Q: The target is ribosome-binding factor A from bacteria, and the binder is a minibinder of 64 residues.
Target sequence: MALHSRILRINEELRIALAEIIMTEVKDPRVTERMVTVNRVAVSKDLHHARVFVSVLGTDEECAAAVAGLNHSRGFIKHLLGQRVVLKYLPDLRFEFDPSVRESAHILELLRRIEKNREISSTQ
Starting binder sequence: PPPERTVESALEYVLFAAIFIQSAREFRLFKKKFSKEFAASGNEEASRAFDDAAREALRLFEAQ

This is the structural model for those sequences.
Amino acid sequence: MALHSRILRINEELRIALAEIIMTEVKDPRVTERMVTVNRVAVSKDLHHARVFVSVLGTDEECAAAVAGLNHSRGFIKHLLGQRVVLKYLPDLRFEFDPSVRESAHILELLRRIEKNREISSTQ
Amino acid sequence: PPPERTVESALEYVLFAAIFIQSAREFRLFKKKFSKEFAASGNEEASRAFDDAAREALRLFEAQ
């Protein structure tokens, strides 16, 4: 298996596990009271470090607080991650805010489609 | 202070989740967690709005 393909699979495996851990196991109120999603994970070539990009519904201050809460909890999250995935190296985690949601044309189009569907239902 | 649980925030949460959550399984975890939070708020209208909107959004995941 080529290293690039393996890294992509590790990224996705970590994304799924981290999303579940954050949703169900993290207890920091800065995180648990907000809607937080794990958008993507980027593991380093040596597999020892992972950047975890998240989106948070809230003000800039609330988003920063949620990211701070995740990074404060990184040791706990890494421990739980080790129980859920089988990797030669369990990477050190760094949580970063992903601002791409606010600028995505796809998101704006999805919003328009949802609102249009609601209006169609109402008129019928 | 904890976030205000209103009809507006219920719809915002579901819309945000529908956009960013990447699987039906992840969406069900989201729905379970926040259905409880909106119900616990005591705002029955917001709780119904959340549950109804989340049910509709889950259909979009399952229709793919």
How does the starting design sit on the target?

A: It uses its first two helices, the loop between them and its N-terminal tail. Every structure and every effect on binding here is computed, not measured, and may be mistaken. In helix 1, binder F16 lies against target M35, T37, S55, V56 and L57, while L15 and I19 meet the greasy side of a target helix at I107, L111 and I114. In helix 2, binder R25 and E26 form salt bridges with target E20 and R15, F30 rests on M23 and M35, and K33 H-bonds to the backbone of T32. Binder P3 touches E33 and R34. Helix 3 mostly sits behind.

Q: I'm worried P1D+E12D+F16A might wreck binding. Should I be?

A: Yes, binding is predicted to worsen, so the starting design stays the incumbent. F16, in helix 1, covers target M35, T37, S55, V56 and L57; A16 keeps only L57. D1, in the tail, and D12, in helix 1, have the same faint contacts as the residues they replace, near E33 and R34 and near L57. The likely reason is size, since alanine is too small to fill the space a phenylalanine leaves, but the three mutations are tested only together.

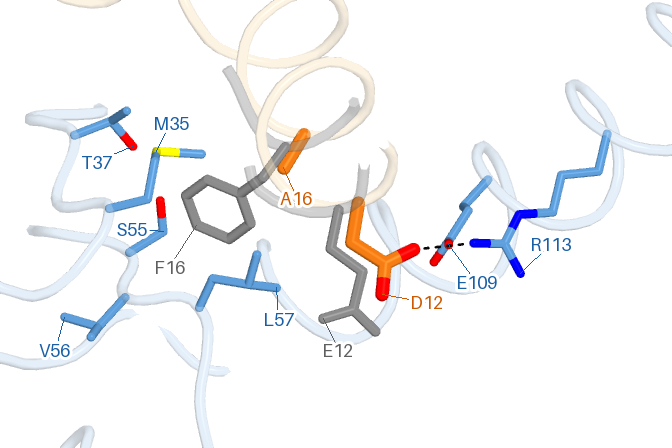
Close-up of F16A and E12D, with the old side chains in gray, the new ones in orange and target residues including M35, T37, S55, V56 and L57 in blue. Dashes in these pictures mark polar contacts in a single prediction; the discussion ignores those that don't recur across predictions.

Q: Quick question: does F20K+E37R make the binder bind the target better?

A: Yes, predicted binding goes up, and this variant becomes the incumbent. At the end of helix 1, F20 lies on target T37, V101 and I107; K20 keeps T37 and adds S55. In helix 2, E37 only grazes T32, whereas R37 H-bonds to T32, both side chain and backbone, and forms a salt bridge with E33. Binder R5 also pairs with E33. A plausible reason is charge: a positive side chain suits the spot beside acidic E33 better than a negative one. How much each mutation contributes is unknown.

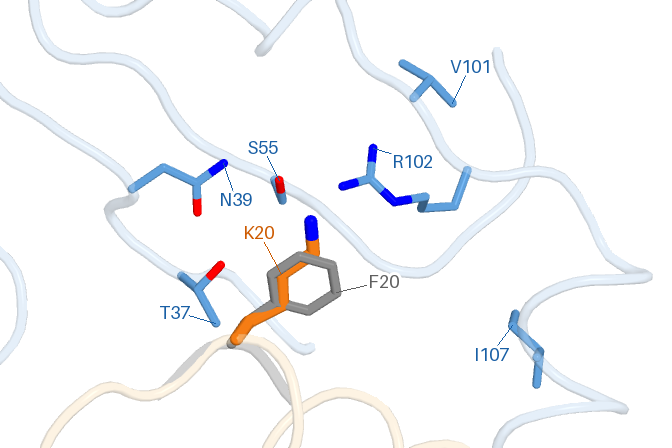
Close-up of F20K, showing the old and new side chains near target T37, S55, V101 and I107.

Q: Would L15F+K33V+R37Q be a gain or a loss for binding to the target?

A: A loss, by the prediction, and the incumbent stands. In helix 1, L15 touches target L110, L111 and I114, but F15 keeps only L111. In helix 2, K33 H-bonds to the backbone of M23 and to T32; V33 keeps just a greasy contact with M23. Q37 still H-bonds to the backbone of T32, but loses the bond to its side chain and the salt bridge with E33. The loss probably owes something to polarity, because valine's side chain cannot H-bond, though the trial doesn't separate the three mutations.

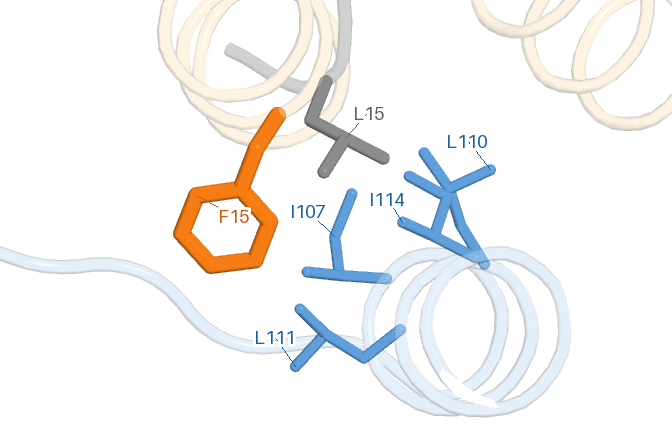
Close-up of L15F, showing the old and new side chains near target L110, L111 and I114.

Q: Would I19R+I21L+A49V leave the binder binding the target any differently from the incumbent?

A: Yes, more strongly, according to the prediction, and the variant is carried forward. I19, in helix 1, rests on target L110; R19 lies along R102 and I107 instead. In the loop after that helix, I21 touches M35, and L21 touches both M35 and T37. In helix 3, A49 has no steady contact, while V49 meets R118. Not everything improves, as A17 loses M35 and E26 loses A19, though E26 keeps its salt bridge with R15. The larger side chains at 19 and 49 may simply reach more of the target, but the gain belongs to the set.

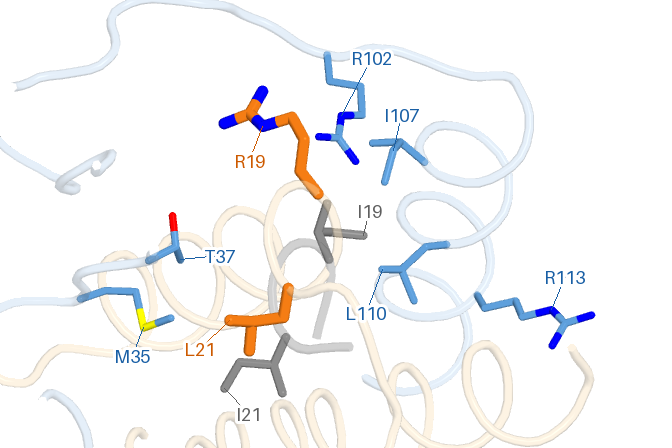
Close-up of I19R and I21L, showing the old and new side chains near target M35, T37, R102, I107 and L110.

Q: Describe the binding consequence of the L15E+E56I variant.

A: None, as far as the prediction can tell, so the incumbent is kept. In helix 1, L15 touches target L111 and I114, and E15 retains only L111. In helix 3, E56 forms a salt bridge with R113; I56 gives that up but still lies against R113 and adds N117. V49 loses R118. The contacts don't show why these losses cost so little. The two mutations might offset each other, or each might matter little.

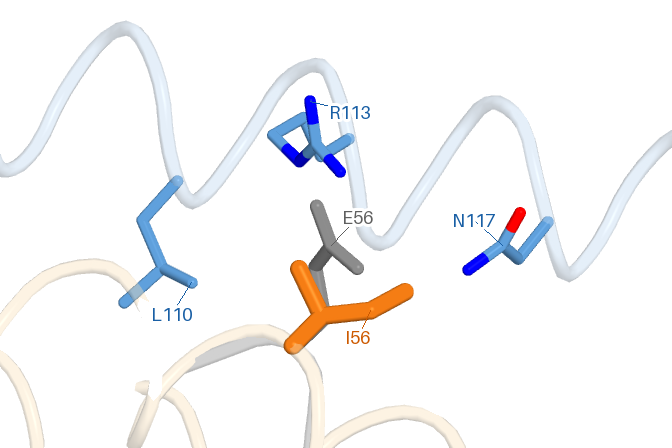
Close-up of E56I, showing the old and new side chains near target R113 and N117.

Q: I'm worried E12N+K33R+R37L might wreck binding. Should I be?

A: Yes, it is predicted to bind worse, and the incumbent remains. In helix 1, E12 lies on target L57, and N12 shifts to L111. In helix 2, R33 H-bonds to the backbone of M23, T32 and R34, so it seems well placed. R37 is another matter: it H-bonds to T32 and forms a salt bridge with E33, while L37 only brushes T32. Leucine's lack of charge and polarity beside E33 is a likely contributor, though it can't be separated from the other two mutations.

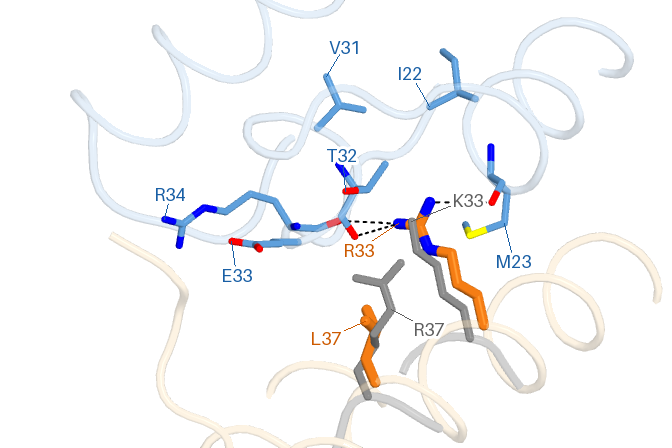
Close-up of K33R and R37L, showing the old and new side chains near target M23, T32, E33 and R34.

Q: Does A17G+K33R make the binder bind the target better?

A: No, it is predicted to bind far worse, so the incumbent stays. A17, in helix 1, only skims target M35, and G17 does the same. In helix 2, K33 H-bonds to M23's backbone and to T32; R33 keeps the M23 bond and lies against T32 without H-bonding to it. R37 also loses its H-bond to T32's side chain, and V49 loses R118. These changes look too modest to explain so large a drop, and the pair doesn't show which mutation is responsible.

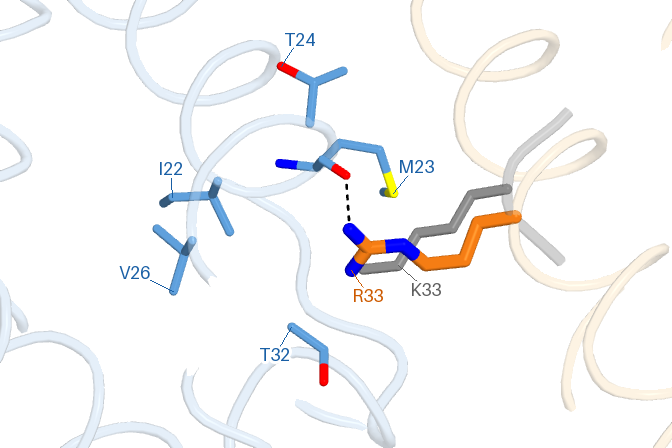
Close-up of K33R, showing the old and new side chains near target M23 and T32.

Q: Would F16V+R37T be a gain or a loss for binding to the target?

A: A loss, and a large one by the prediction; the incumbent is unchanged. In helix 1, F16 spans target M35, T37, S55, V56 and L57, whereas V16 touches only L57. In helix 2, R37's H-bonds to T32 and salt bridge with E33 all vanish, as T37 of the binder has no steady contact. K33 loses its H-bonds to M23's backbone and T32's side chain as well. Size is a reasonable explanation at 16, where valine, like alanine, is smaller than the space, but position 37 may share the blame.

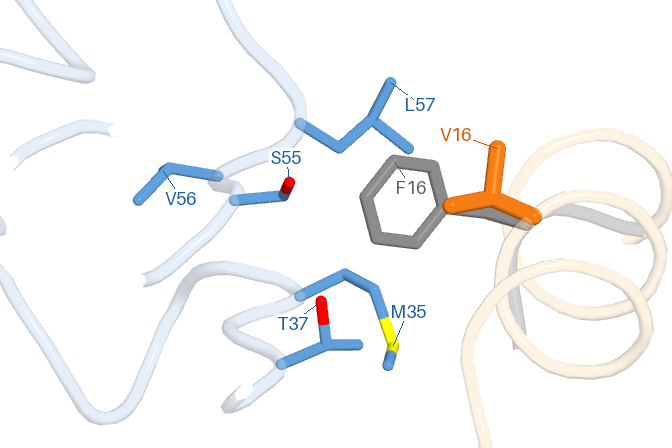
Close-up of F16V, showing the old and new side chains near target M35, T37, S55, V56 and L57.

Q: Would K20R+R25T+D52N leave the binder binding the target any differently from the incumbent?

A: Yes, more weakly, the prediction says, and the incumbent holds. At the end of helix 1, K20 H-bonds to S55 and to the backbone of S100 on the target; R20 keeps only its contact with T37. At the start of helix 2, R25 forms a salt bridge with E20, and T25 has no steady contact. Position 52, in helix 3, has none before or after. R19 does gain a salt bridge with E103. Losing a positive charge opposite E20 may be part of the cost, but the trial can't isolate it.

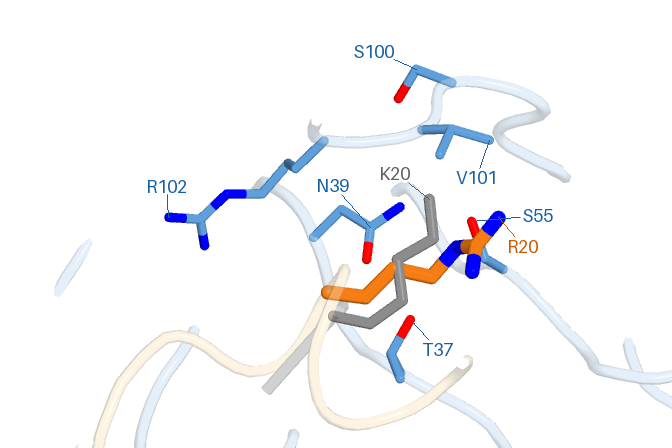
Close-up of K20R, showing the old and new side chains near target T37, S55 and S100.

Q: Describe the binding consequence of the R25N+L60I variant.

A: None, or nearly so, in the prediction, and the incumbent is retained. In helix 2, R25's salt bridge with target E20 becomes an H-bond from N25 to the same residue. In helix 3, L60 touches L110 and R113, while I60 keeps L110. K20 loses its H-bond to S55. Asparagine is polar enough to stay engaged with E20, which may be why the swap is tolerated, although the two mutations could also be balancing each other.

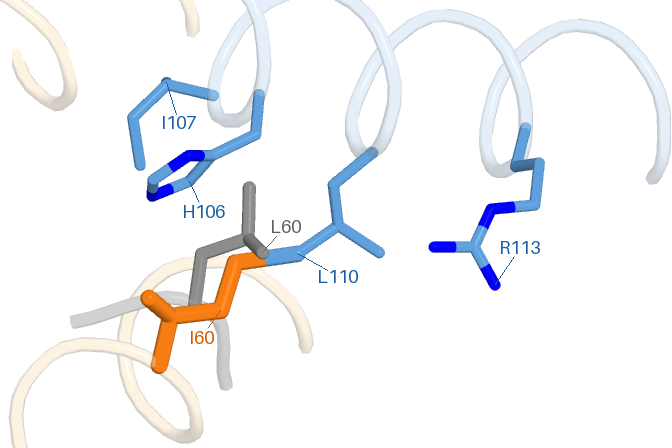
Close-up of L60I, showing the old and new side chains near target L110 and R113.

Q: I'm worried P3R+R19D+E26Y might wreck binding. Should I be?

A: Yes, binding is predicted to be far worse, and the incumbent stays in place. In the tail, P3 leaves target E33 and R34, and R3 forms a salt bridge with E62 instead. In helix 1, D19 still touches R102 and I107, as R19 does. In helix 2, E26 has a salt bridge with R15; Y26 trades it for contact with I16, including an H-bond to its backbone. K33 also loses its H-bonds to T32. Removing the negative charge opposite R15 probably hurts, but three mutations share this result.

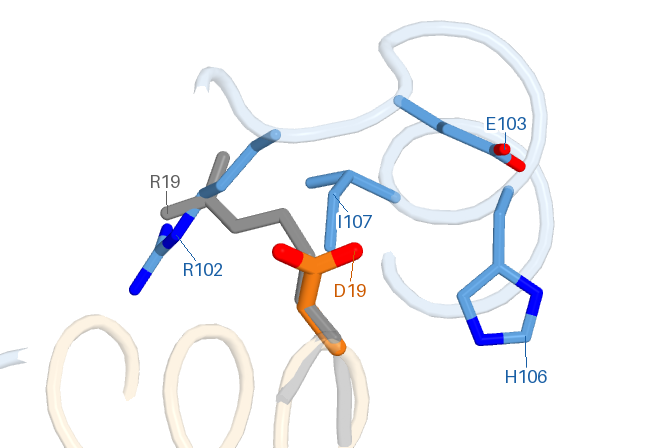
Close-up of R19D, showing the old and new side chains near target R102 and I107.

Q: Does L21H+E26L+L29N make the binder bind the target better?

A: No, it is predicted to bind far worse, so the incumbent is kept. In the incumbent, L21 of the loop touches target M35 and T37, and in helix 2 E26 forms a salt bridge with R15 while L29 lies on E20. For the variant, the model settles on no reliable placement, so there are no new contacts to compare. Leucine at 26 cannot pair with R15's charge, which is a likely part of the problem, but the trial doesn't rank the three mutations.

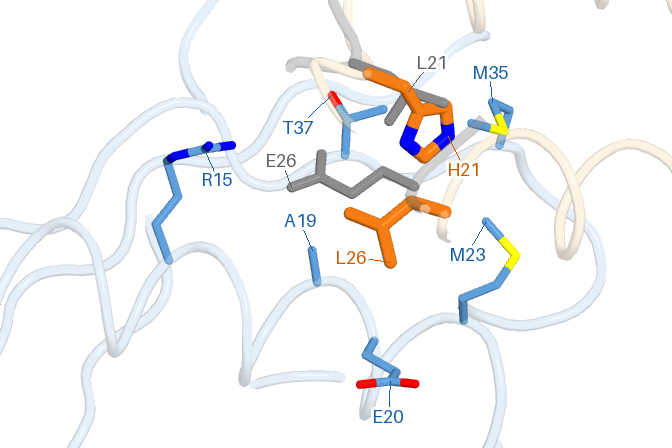
Close-up of L21H and E26L, showing the old and new side chains near target R15, M35 and T37.

Q: Would L29K+F30Y be a gain or a loss for binding to the target?

A: A loss, predicted to be large, and the incumbent survives. Both positions are in helix 2, and on paper both gain contacts. L29 rests on target E20, while K29 forms a salt bridge with it and touches M23. F30 lies on M23 and M35; Y30 keeps both, adds V36 and T37, and H-bonds to V36's backbone. Yet R25 loses its salt bridge with E20, R5 loses the one with E33, and L21 loses M35. One possible reason is that tyrosine brings a polar group to a greasy spot, but lysine at 29 could be just as much at fault.

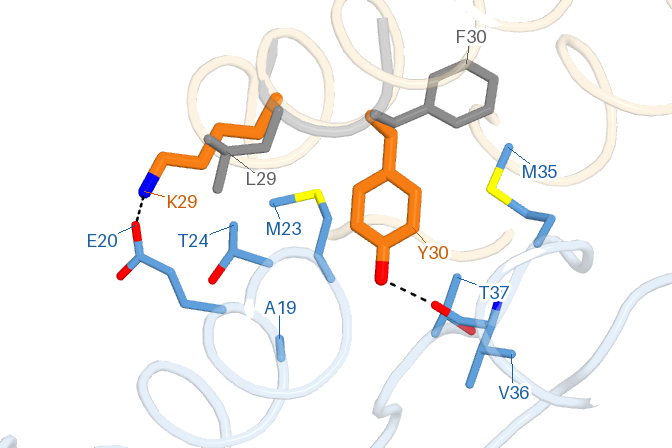
Close-up of F30Y and L29K, showing the old and new side chains near target E20, M23, M35, V36 and T37.

Q: Would F30Y+A57G leave the binder binding the target any differently from the incumbent?

A: Yes, far more weakly, if the prediction holds, and the incumbent is unchanged. In helix 2, Y30 touches the same target residues as F30, M23 and M35. In helix 3, A57 rests on L110, which G57 hardly reaches. K33 and R37 both lose H-bonds to T32's side chain. Tyrosine's added polarity beside two methionines again fits the drop, but A57G is an equally open suspect.

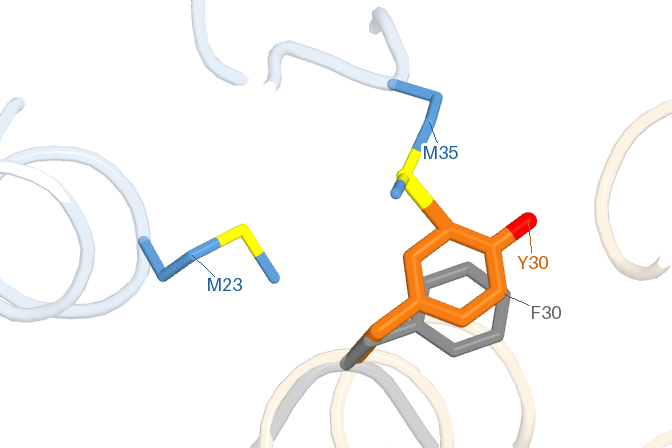
Close-up of F30Y, showing the old and new side chains near target M23 and M35.

Q: Describe the binding consequence of the Y13G+K20N+E56I variant.

A: Improvement, by the prediction, and this variant becomes the incumbent. The contacts don't explain it. In helix 1, Y13 H-bonds to the backbone of target E33 and touches M35 and L57, while G13 only grazes the last two. K20 H-bonds to S55 and to S100's backbone; N20 keeps just T37. In helix 3, E56 gives up its salt bridge with R113, and I56 meets I114, one greasy side chain against another. F34 gains R34. The credit belongs to the three mutations jointly.

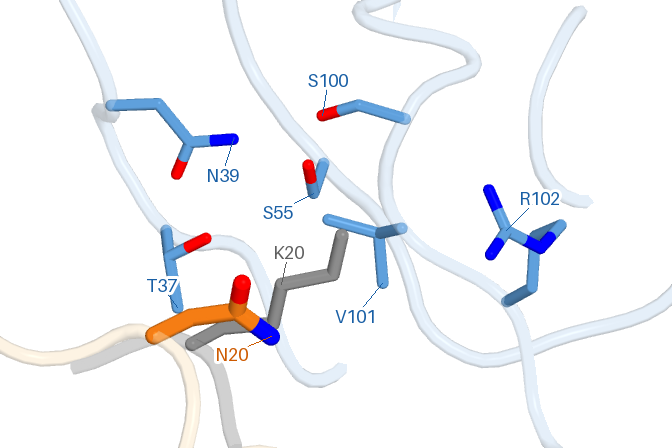
Close-up of K20N, showing the old and new side chains near target T37, S55 and S100.

Q: I'm worried F30S+F34D+F50S might wreck binding. Should I be?

A: Yes, binding is predicted to become far worse, and the incumbent stays. In helix 2, F30 covers target M23 and M35, and F34 lies on R34 and M35. F50, in helix 3, just grazes M35. The variant has no placement the model trusts, so its contacts can't be read. Replacing three large aromatic side chains with small or charged ones plausibly strips away much of the greasy surface, but no single position can be blamed.

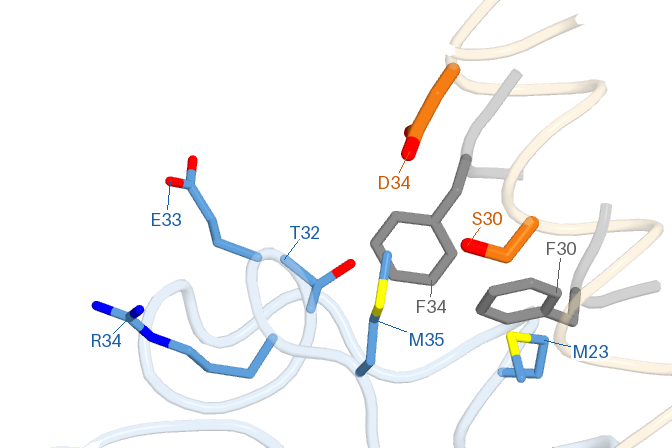
Close-up of F34D and F30S, with the variant laid onto the earlier design's pose near target M23, R34 and M35.

Q: Which design is the overall best, then?

A: It is the Y13G+K20N+E56I variant, which also carries E37R, I19R, I21L and A49V from earlier rounds. It is predicted to bind far better than the starting design.
Final binder sequence: PPPERTVESALEGVLFAARNLQSAREFRLFKKKFSKRFAASGNEEASRVFDDAARIALRLFEAQ

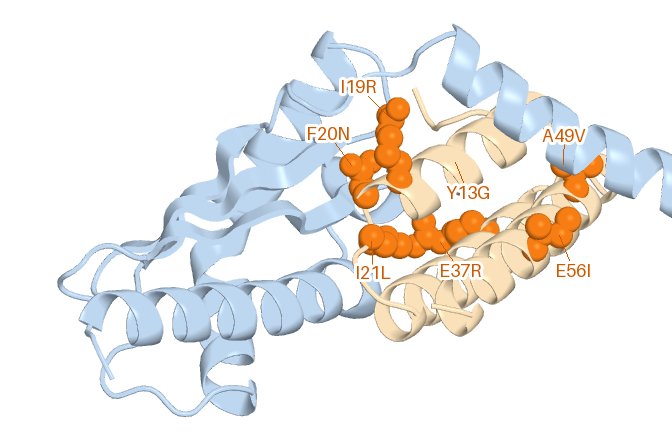
The whole final complex, with the target in pale blue, the binder in pale orange and the side chains that differ from the start as orange spheres.

Q: So what does this target want from a binder?

A: The predictions favor large, greasy aromatics against the target's M23, M35 and L57. Keep phenylalanine at 16, since the variants with alanine or valine there both fall, and at 30, where those with tyrosine or serine fall heavily. F34 probably belongs with them, on thinner evidence.

Around T32 and E33, they favor long, positively charged side chains that can also H-bond. Arginine at 37 is the choice, as the variants with glutamine, leucine or threonine all do worse. Lysine at 33 is the safer option, because arginine there appears only in losing company.

Opposite R15, keep a negative charge at 26. Opposite E20, position 25 wants a polar partner: arginine serves, asparagine seems tolerated, and threonine appears in a weaker variant. Leave L29 alone, though its own share of the losses is unclear.

Other positions are more forgiving. Position 20 accepts lysine or asparagine, 13 can apparently give up its tyrosine, and isoleucine suits 56. Above all, avoid shrinking or adding polarity to the central aromatics, and don't judge a mutation by added contacts alone: the L29K+F30Y variant gains several and is still predicted to bind far worse.